# Side-chain preferences of a minibinder against Halococcus replication factor A

The surface covered by the binder was a set of strands and adjoining loops on replication factor A from Halococcus, a single-stranded DNA-binding protein. The target sequence may represent only one domain of it.

Target sequence: MAGEAQTQNNAEIGGSSGSGGSGVDYPTGCAAINSTGRWLDMEVEVLELWDYSSVDAIGQGGLLGDSSGYIRFVTWASSDLDELKEGQSYALESVVTGEFDGNYTVKLNSETEITEISGPAAERDHLAADGDTAVALGTIDSADNWIDVKAEVDQLWEPSTDSIAQAGLLSSRSGSIKFVSWVTSDLPELEEGETYRLENVVTDEYEGRYSVKLTSETEIEQLNGVVAVTK

Starting binder, an 89-residue minibinder: MSEKEKEIKALKEILQFLKKILTTKKQLQYNVLMDALRDKIEEISDKELKEKLFRIIDKIKGKKPNSETAAKLIEEMIELVEEYLRENQ

Structure prediction before any mutation:
């Protein structure tokens, strides 16, 4: 069973996409999830289902999305929930948030109510990455997490020390973050104005500001086109 | 089912998680399995085993998810659970 909610009042703060309400019980957007142990309601499309058949305790696992972004999920087999179908949208009542290494999830359990909903499919603009594991830059809020990101190199700065190969600013629609690439990492040079997928970067924090470090494990793929990363 | 039988079932499920994690190359899928694994470990009644498993998970935090280092730590957890199962049948 998921732990208790640790953030103050977050379960009562729903996502507001319209006239902004004073209300409670609004569905929470995928991008607004930033803490563990919260019980909340969502309206999502099942974007992907993954093969967890080798793990008897898991009913289903995969990726959920809405107009704000996406989030991974799992259901417990013991909860005996209705089967979710890829491409179908649902109102989920009483899901619980989880997290590992700064990467958030939602868990459906025996308290969760699932209602199939009709309407437009989840916004596909944030799905341009199609099963993309990249984390939205604006959601980075802790250090020492291994993540994937997609971003344009907005600026390159003069390295401040001999140990730095490159430093600068990465940007996307979801925000901006500093980056550092170390000489010892021996990575391909990023070019200002170009767009990349950077896999296996590590988050860092200094005086309340976050950054990402490219390491020798970082994989760099240059992208040709618009980066569609939601927050 | 007896308390011991429930414990053994939970430990066997934990082994399934650990083995799946070892073969999971995508970070999204790895991280959801790790989060779910912690929930499953919390169900273990043996406090010493539970603490040992959580300590290893703490060492995994901050490591590259599909790295050789993380894999060795996951294999250490597998060995602990398998040894416990052998001794407690």
């Amino acid at each position: 069973m998921a732990g208790e909610a640790q953030t103050q009042n977050n379960a009562e703060i729903g996502g507001s996409s319209g006239s902004g309400g004073s209300g409670v019980d609004y569905p929470t957007g995928c991008a607004a999830i930033n803490s563990t142990g919260r019980w909340l309601d969502m309206e999502v499309e099942v974007l992907e289902l993954w093969d967890y058949s080798s793990v008897d305790a898991i009913g289903q696992g995969g990726l959920l999305g809405d107009s704000s972004g996406y989030i991974r999920f799992v259901t417990w087999a013991s909860s005996d929930l209705d089967e979710l179908k890829e491409g179908q949208s649902y109102a989920l009542e009483s899901v619980v948030t989880g997290e590992f290494d700064g990467n958030y999830t939602v868990k459906l359990n025996s308290e969760t109510e699932i209602t199939e909903i009709s309407g437009p499919a989840a916004e596909r603009d944030h799905l341009a990455a199609d099963g993309d594991t990249a984390v939205a830059l604006g959601t980075i809020d802790s250090a020492d997490n291994w993540i994937d990101v997609k971003a344009e190199v907005d600026q390159l700065w003069e390295p401040s020390t001999d140990s730095i190969a490159q430093a600068g600013l990465l940007s996307s629609r979801s925000g901006s973050i500093k980056f550092v690439s170390w000489v010892t990492s021996d990575l391909p040079e990023l070019e200002e104005g170009e767009t990349y997928r950077l896999e296996n970067v590590v988050t860092d924090e200094y005086e309340g500001r976050y950054s990402v470090k490219l390491t020798s494990e970082t994989e760099i793929e240059q992208l040709n086109g618009v980066v569609a990363v939601t927050k | 089912m007896s308390e011991k039988e429930k414990e053994i079932k939970a430990l066997k499920e934990i082994l399934q998680f650990l083995k799946k994690i070892l073969t999971t190359k995508k970070q999204l899928q790895y991280n959801v399995l790790m989060d779910a694994l912690r929930d499953k470990i919390e169900e273990i009644s043996d406090k010493e085993l539970k603490e040992k498993l959580f300590r290893i998970i703490d060492k995994i935090k901050g490591k590259k998810p599909n790295s050789e280092t993380a894999a060795k730590l996951i294999e250490e957890m597998i060995e602990l659970v398998e040894e416990y199962l052998r001794e407690n049948q």

The target's strands presented the aromatic residues W50, W76 and F100, interspersed with R72, V74, E99, T105 and K107, and a loop running from D51 to I58 bordered them. The binder laid its second helix across the strands and its first helix against that loop.

All structures and outcomes below came from a structure prediction model, and none was tested experimentally. Each mutant was made from, and compared with, the best design so far, called the baseline. Mutations always refer to the binder.

## 1. K25→R

The K25→R mutant was predicted to bind more weakly than the starting design and was set aside. Neither side chain made a steady contact with the target from this loop position. Elsewhere, the binder's K64 lost its packing against the target's E217, but the contacts offered no clear explanation for the cost of so conservative a change.

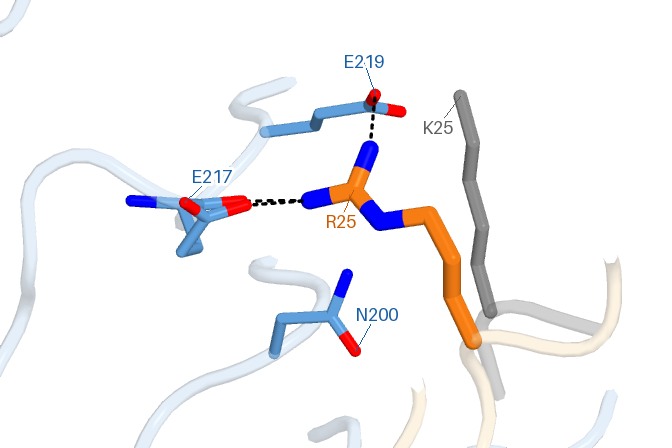
K25→R near the target's N200, E217 and E219, with the old side chain in gray, the new one in orange and target residues in blue. These views use one predicted model apiece and draw its polar contacts as dashes; only those that persist from model to model count as bonds in the text.

## 2. K20→W

Introducing K20→W in the first helix was computed to be strongly unfavorable. The lysine had hydrogen-bonded to the backbone of the target's D51 and packed against Y52 and V55, whereas tryptophan only rested on S54 and V55. The binder's Q29 also lost its backbone hydrogen bond to the target's Y52. A rigid ring probably could not replace a slender side chain that reached the loop backbone.

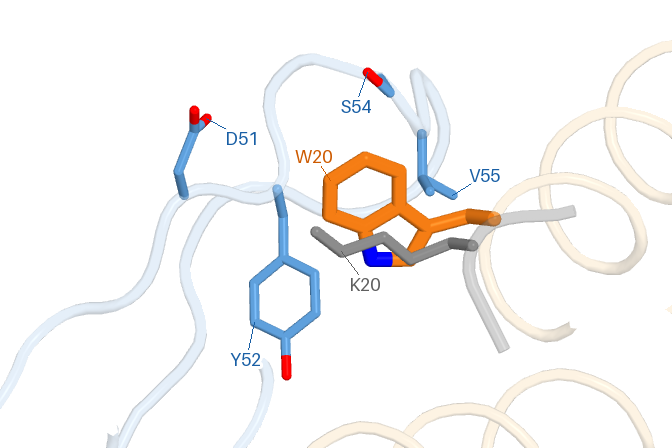
K20→W beside the target's D51, Y52, S54 and V55.

## 3. D35→M

D35→M, in the second helix, was predicted to stabilize the complex, and the mutant became the baseline. Aspartate had formed a salt bridge with the target's K107 and hydrogen bonds to T105 and the E99 backbone. Methionine gave these up and packed against G98, E99, T105 and K107. Burying a charge means stripping away its water, so the site may have gained more from a flexible nonpolar side chain than from those polar bonds.

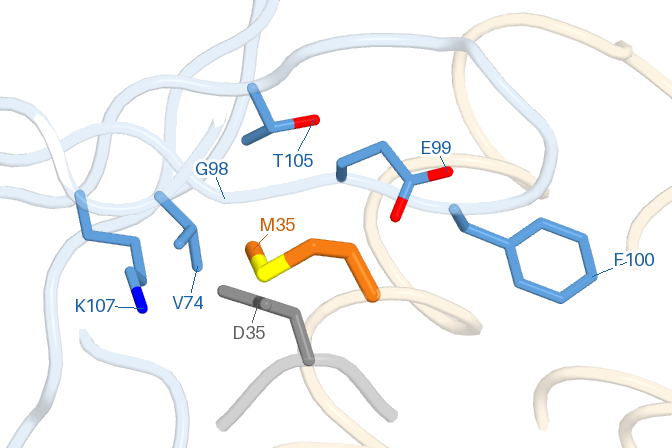
D35→M among the target's G98, E99, T105 and K107.

## 4. L33→H

With L33→H, the design was expected to be a much weaker binder, and it was not retained. Leucine had packed from the second helix onto the target's Y52. The mutant could not be placed on the target with confidence, so its contacts remained unknown. A polar imidazole plausibly made a poor substitute in this hydrophobic contact.

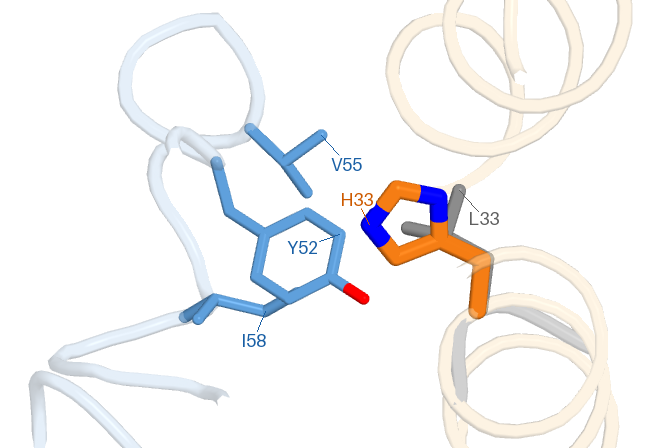
L33→H, laid onto the earlier pose, near the target's Y52, V55 and I58.

## 5. N31→S and M35→E

Together, N31→S and M35→E were predicted to be harmful, and the baseline stood. Serine kept the asparagine's contact with the target's N103 but no longer reached R72. Glutamate restored the polar bonds to the target's E99, T105 and K107 that aspartate had made, while the binder's R38 lost its salt bridge to E99. The result agreed with a preference for an uncharged residue at position 35, although the two mutations were not separated.

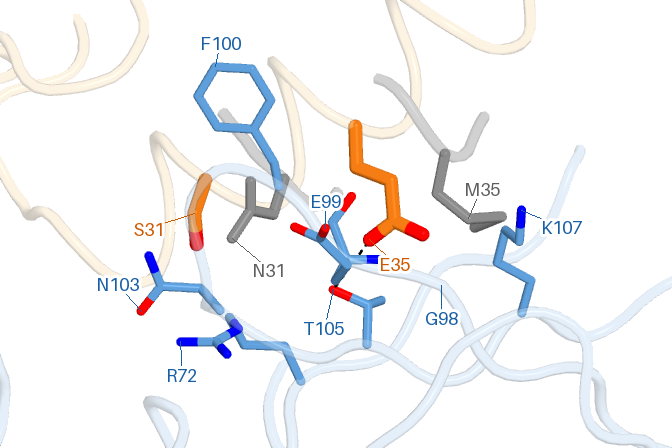
N31→S and M35→E with the target's R72, E99, N103, T105 and K107.

## 6. N31→Y

The N31→Y mutant was predicted to bind more tightly and was adopted as the baseline. Like asparagine, tyrosine packed against the target's R72 and N103, but it also reached F100 and hydrogen-bonded to the backbone of W146. Elsewhere, the binder's K40 came to rest on the target's W76, and its I57 on F100. The ring probably filled space that the smaller residue had left open.

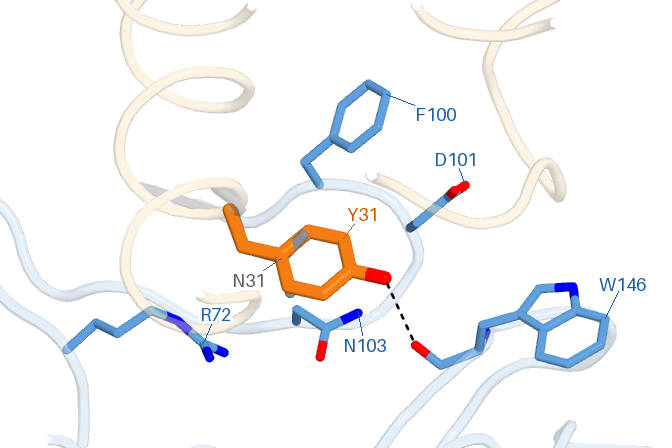
N31→Y among the target's R72, F100, N103 and W146.

## 7. K25→R and R38→Q

Combining K25→R with R38→Q was computed to be favorable, and both mutations were carried forward. Position 25 again had no steady target contact. In the second helix, glutamine gave up the arginine's salt bridge to the target's E99, kept its hydrogen bond to the E99 backbone and added packing on F100. Since K25→R alone had been unfavorable in the starting design, R38→Q was the likelier source of the gain, but it was never tested by itself.

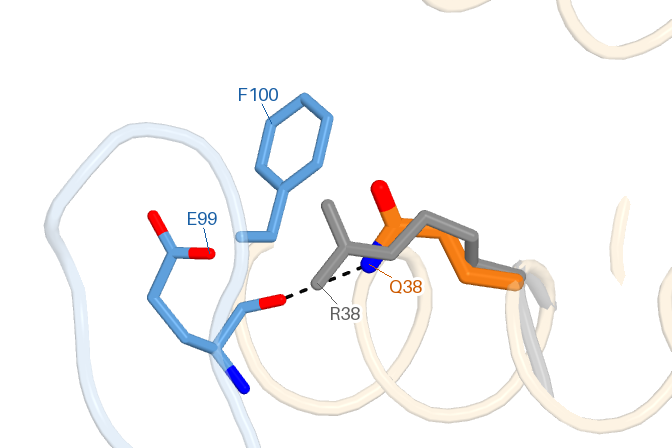
R38→Q beside the target's E99 and F100.

## 8. L28→Q and I57→L

The pair L28→Q and I57→L was predicted to be harmless but no improvement, and neither was kept. Glutamine preserved the leucine's packing on the target's W50 and R72 and added a hydrogen bond to R72. In the third helix, L57 packed on the target's F100, which isoleucine had only grazed, while the binder's Q38 lost contact with that ring. One contact may simply have replaced another.

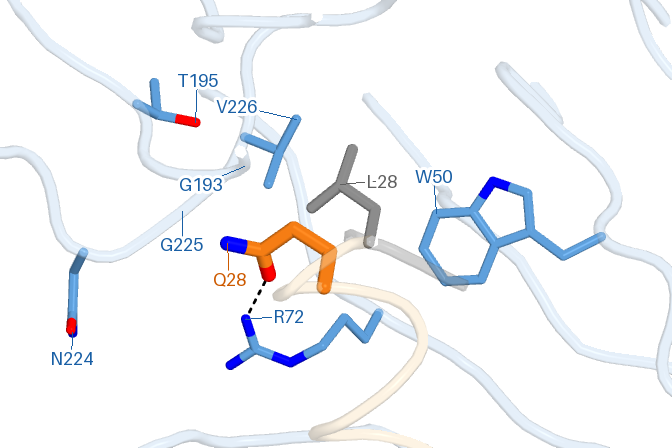
L28→Q next to the target's W50 and R72.

## 9. Q27→I

Q27→I left the predicted binding essentially unchanged, so the baseline was retained. Although this position lay in the second helix, neither residue engaged the target steadily, and the added hydrophobic surface apparently found no partner.

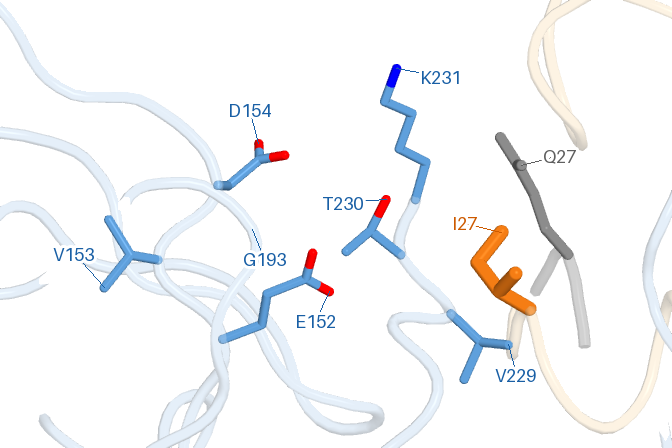
Q27→I in the vicinity of the target's E152, V153 and D154.

## 10. M34→A

The truncation M34→A was predicted to destabilize the complex severely and was discarded. Methionine had packed from the second helix against the target's F100, and no reliable pose emerged for the mutant. Because alanine suits helices well, the loss more likely reflected the missing side chain, which had been long enough to cover part of the aromatic ring.

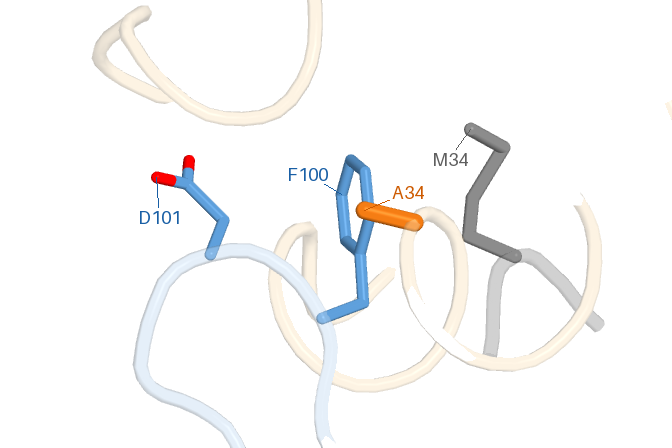
M34→A, laid onto the earlier pose, near the target's F100 and D101.

## 11. E42→Q

E42→Q was computed to be neutral and was not adopted. Neither glutamate nor glutamine made a lasting target contact from this part of the second helix, so removing the charge had no evident interaction to disturb.

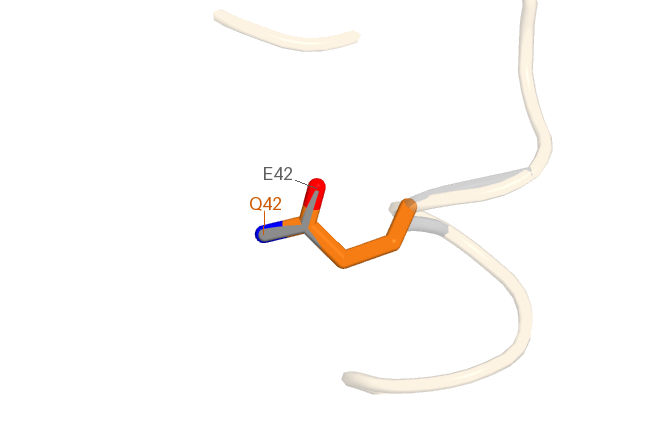
E42→Q, with no target residue close enough to be drawn.

## 12. I60→V

The I60→V mutant was expected to bind about as well as the baseline, which stayed in place. Both side chains merely brushed the target's F100 from the third helix, suggesting that the extra carbon of isoleucine contributed little.

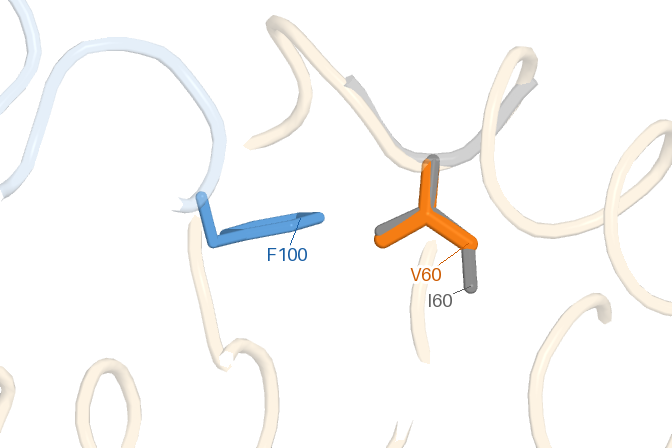
I60→V near the target's F100.

## 13. M35→R and E43→D

A design carrying M35→R and E43→D was predicted to bind far more weakly and was rejected. Arginine packed on the target's G98, E99 and T105 and hydrogen-bonded to the E99 backbone, but it brought a positive charge close to K107, where methionine had packed. Position 43 had no steady target contact in either form. Repulsion from K107 was therefore the likelier cause, though the aspartate, a poorer helix former than glutamate, may have contributed.

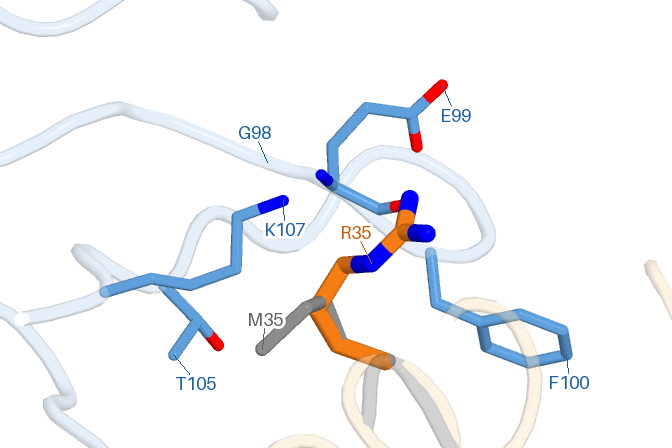
M35→R among the target's G98, E99, T105 and K107.

## 14. K61→V

No appreciable change in binding was predicted for K61→V, and lysine was kept. From this loop position, valine packed against the target's F100 and D101 just as lysine had. The contact thus seemed to need neither a long side chain nor a positive charge.

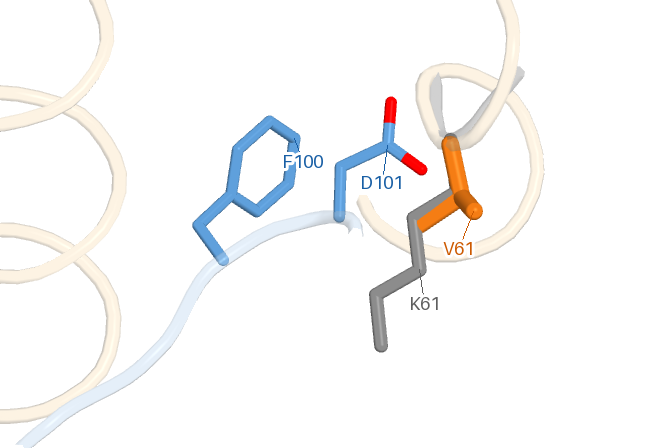
K61→V beside the target's F100 and D101.

## 15. E42→K

The charge reversal E42→K was predicted to be harmless, without improving on the baseline. Lysine, like glutamate and glutamine, formed no steady contact with the target, so charge at this position appeared unimportant.

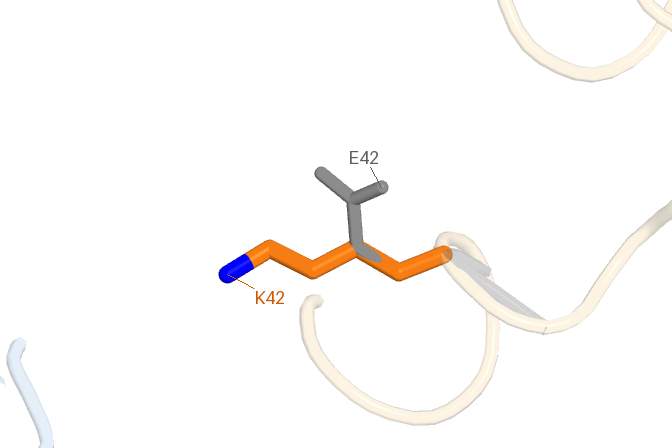
E42→K, with no target residue near enough to be shown.

## 16. Q27→H

Q27→H was computed to be neither favorable nor unfavorable and was left out. Histidine made no persistent target contact, matching the behavior of glutamine and isoleucine at the same position.

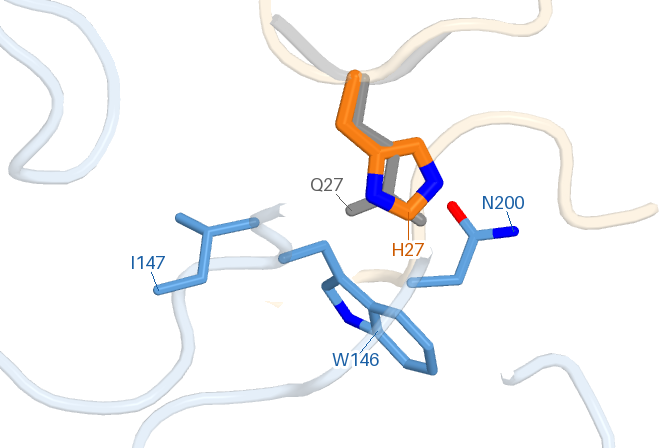
Q27→H in the vicinity of the target's W146, I147 and N200.

## 17. A36→N

The A36→N mutant was expected to be a weaker binder and was set aside. Alanine had packed from the second helix onto the target's W76. Asparagine instead hydrogen-bonded to W76 and touched V74, while the binder's D39 lost its packing on W76. The larger, polar side chain probably disturbed a close fit against the indole ring, and the new hydrogen bond did not compensate.

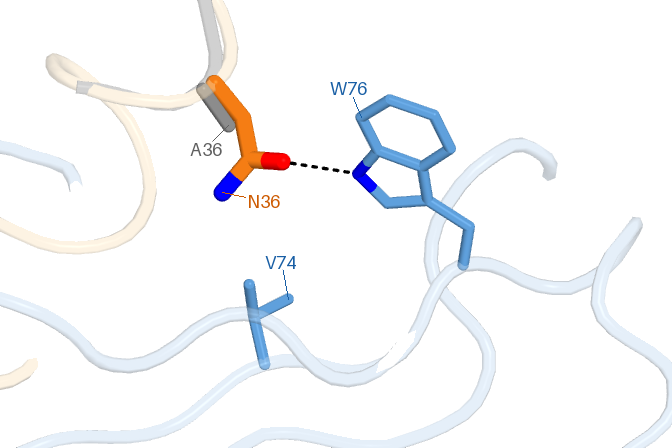
A36→N against the target's V74 and W76.

## 18. E13→N and L28→E

E13→N with L28→E was predicted to bind about as tightly as the baseline and did not replace it. In the first helix, glutamate had only skimmed the target's A57, and asparagine lightly touched D56 and A57. E28 retained the packing on the target's W50 and R72 and added a salt bridge to R72, and the pose shifted. As with glutamine at position 28, a new polar bond came with no net gain.

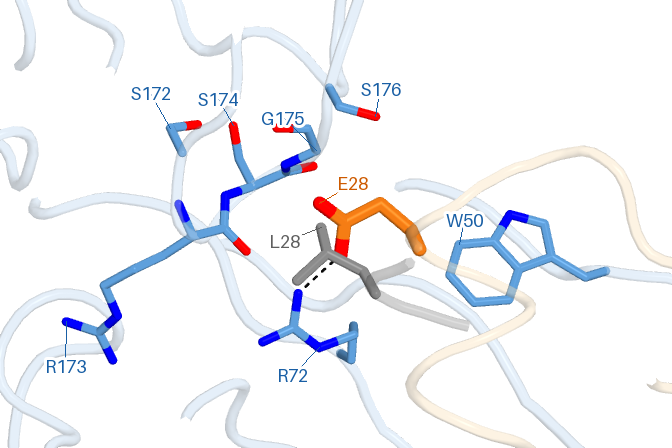
L28→E next to the target's W50 and R72.

## The final design and the preferences of the target

The best design was mutant 7, which carried K25→R, N31→Y, D35→M and R38→Q. It was predicted to bind much more tightly than the starting design, with a confidently modelled interface.

Final sequence: MSEKEKEIKALKEILQFLKKILTTRKQLQYYVLMMALQDKIEEISDKELKEKLFRIIDKIKGKKPNSETAAKLIEEMIELVEEYLRENQ

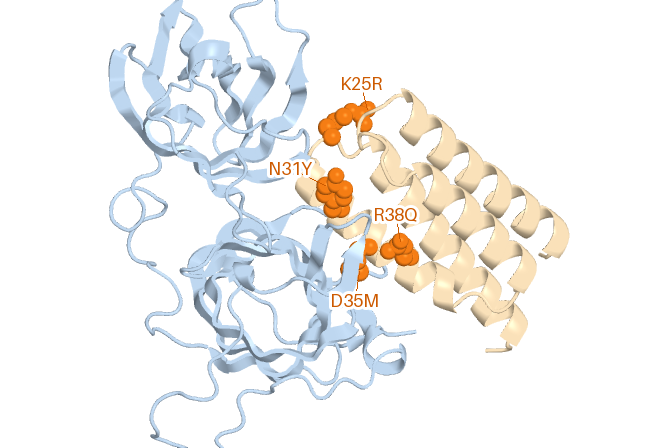
The final complex, with the target in pale blue, the binder in pale orange and the side chains that differ from the start as orange spheres.

The predictions favored an interface carried by close packing of the binder's second helix. They favored a large aromatic residue at position 31 against the target's R72, F100 and N103, a long nonpolar residue at 34 on F100, and uncharged methionine at 35 across T105 and K107. Leucine suited position 33 on the target's Y52, and small alanine suited position 36 on W76. Polar side chains fitted where they reached the target's backbone, as K20 did at D51 and, with less certainty, Q38 did at E99.

The changes to avoid, according to the predictions, were a bulky ring at binder position 20, polar replacements at 33 or 36, truncation at 34, and probably any charge at 35, especially a positive one beside the target's K107. Positions 27, 42, 60 and 61 tolerated the substitutions tried, as did 13, 28 and 57 in paired mutants. Added hydrogen bonds and salt bridges were not in themselves enough to improve the predicted binding.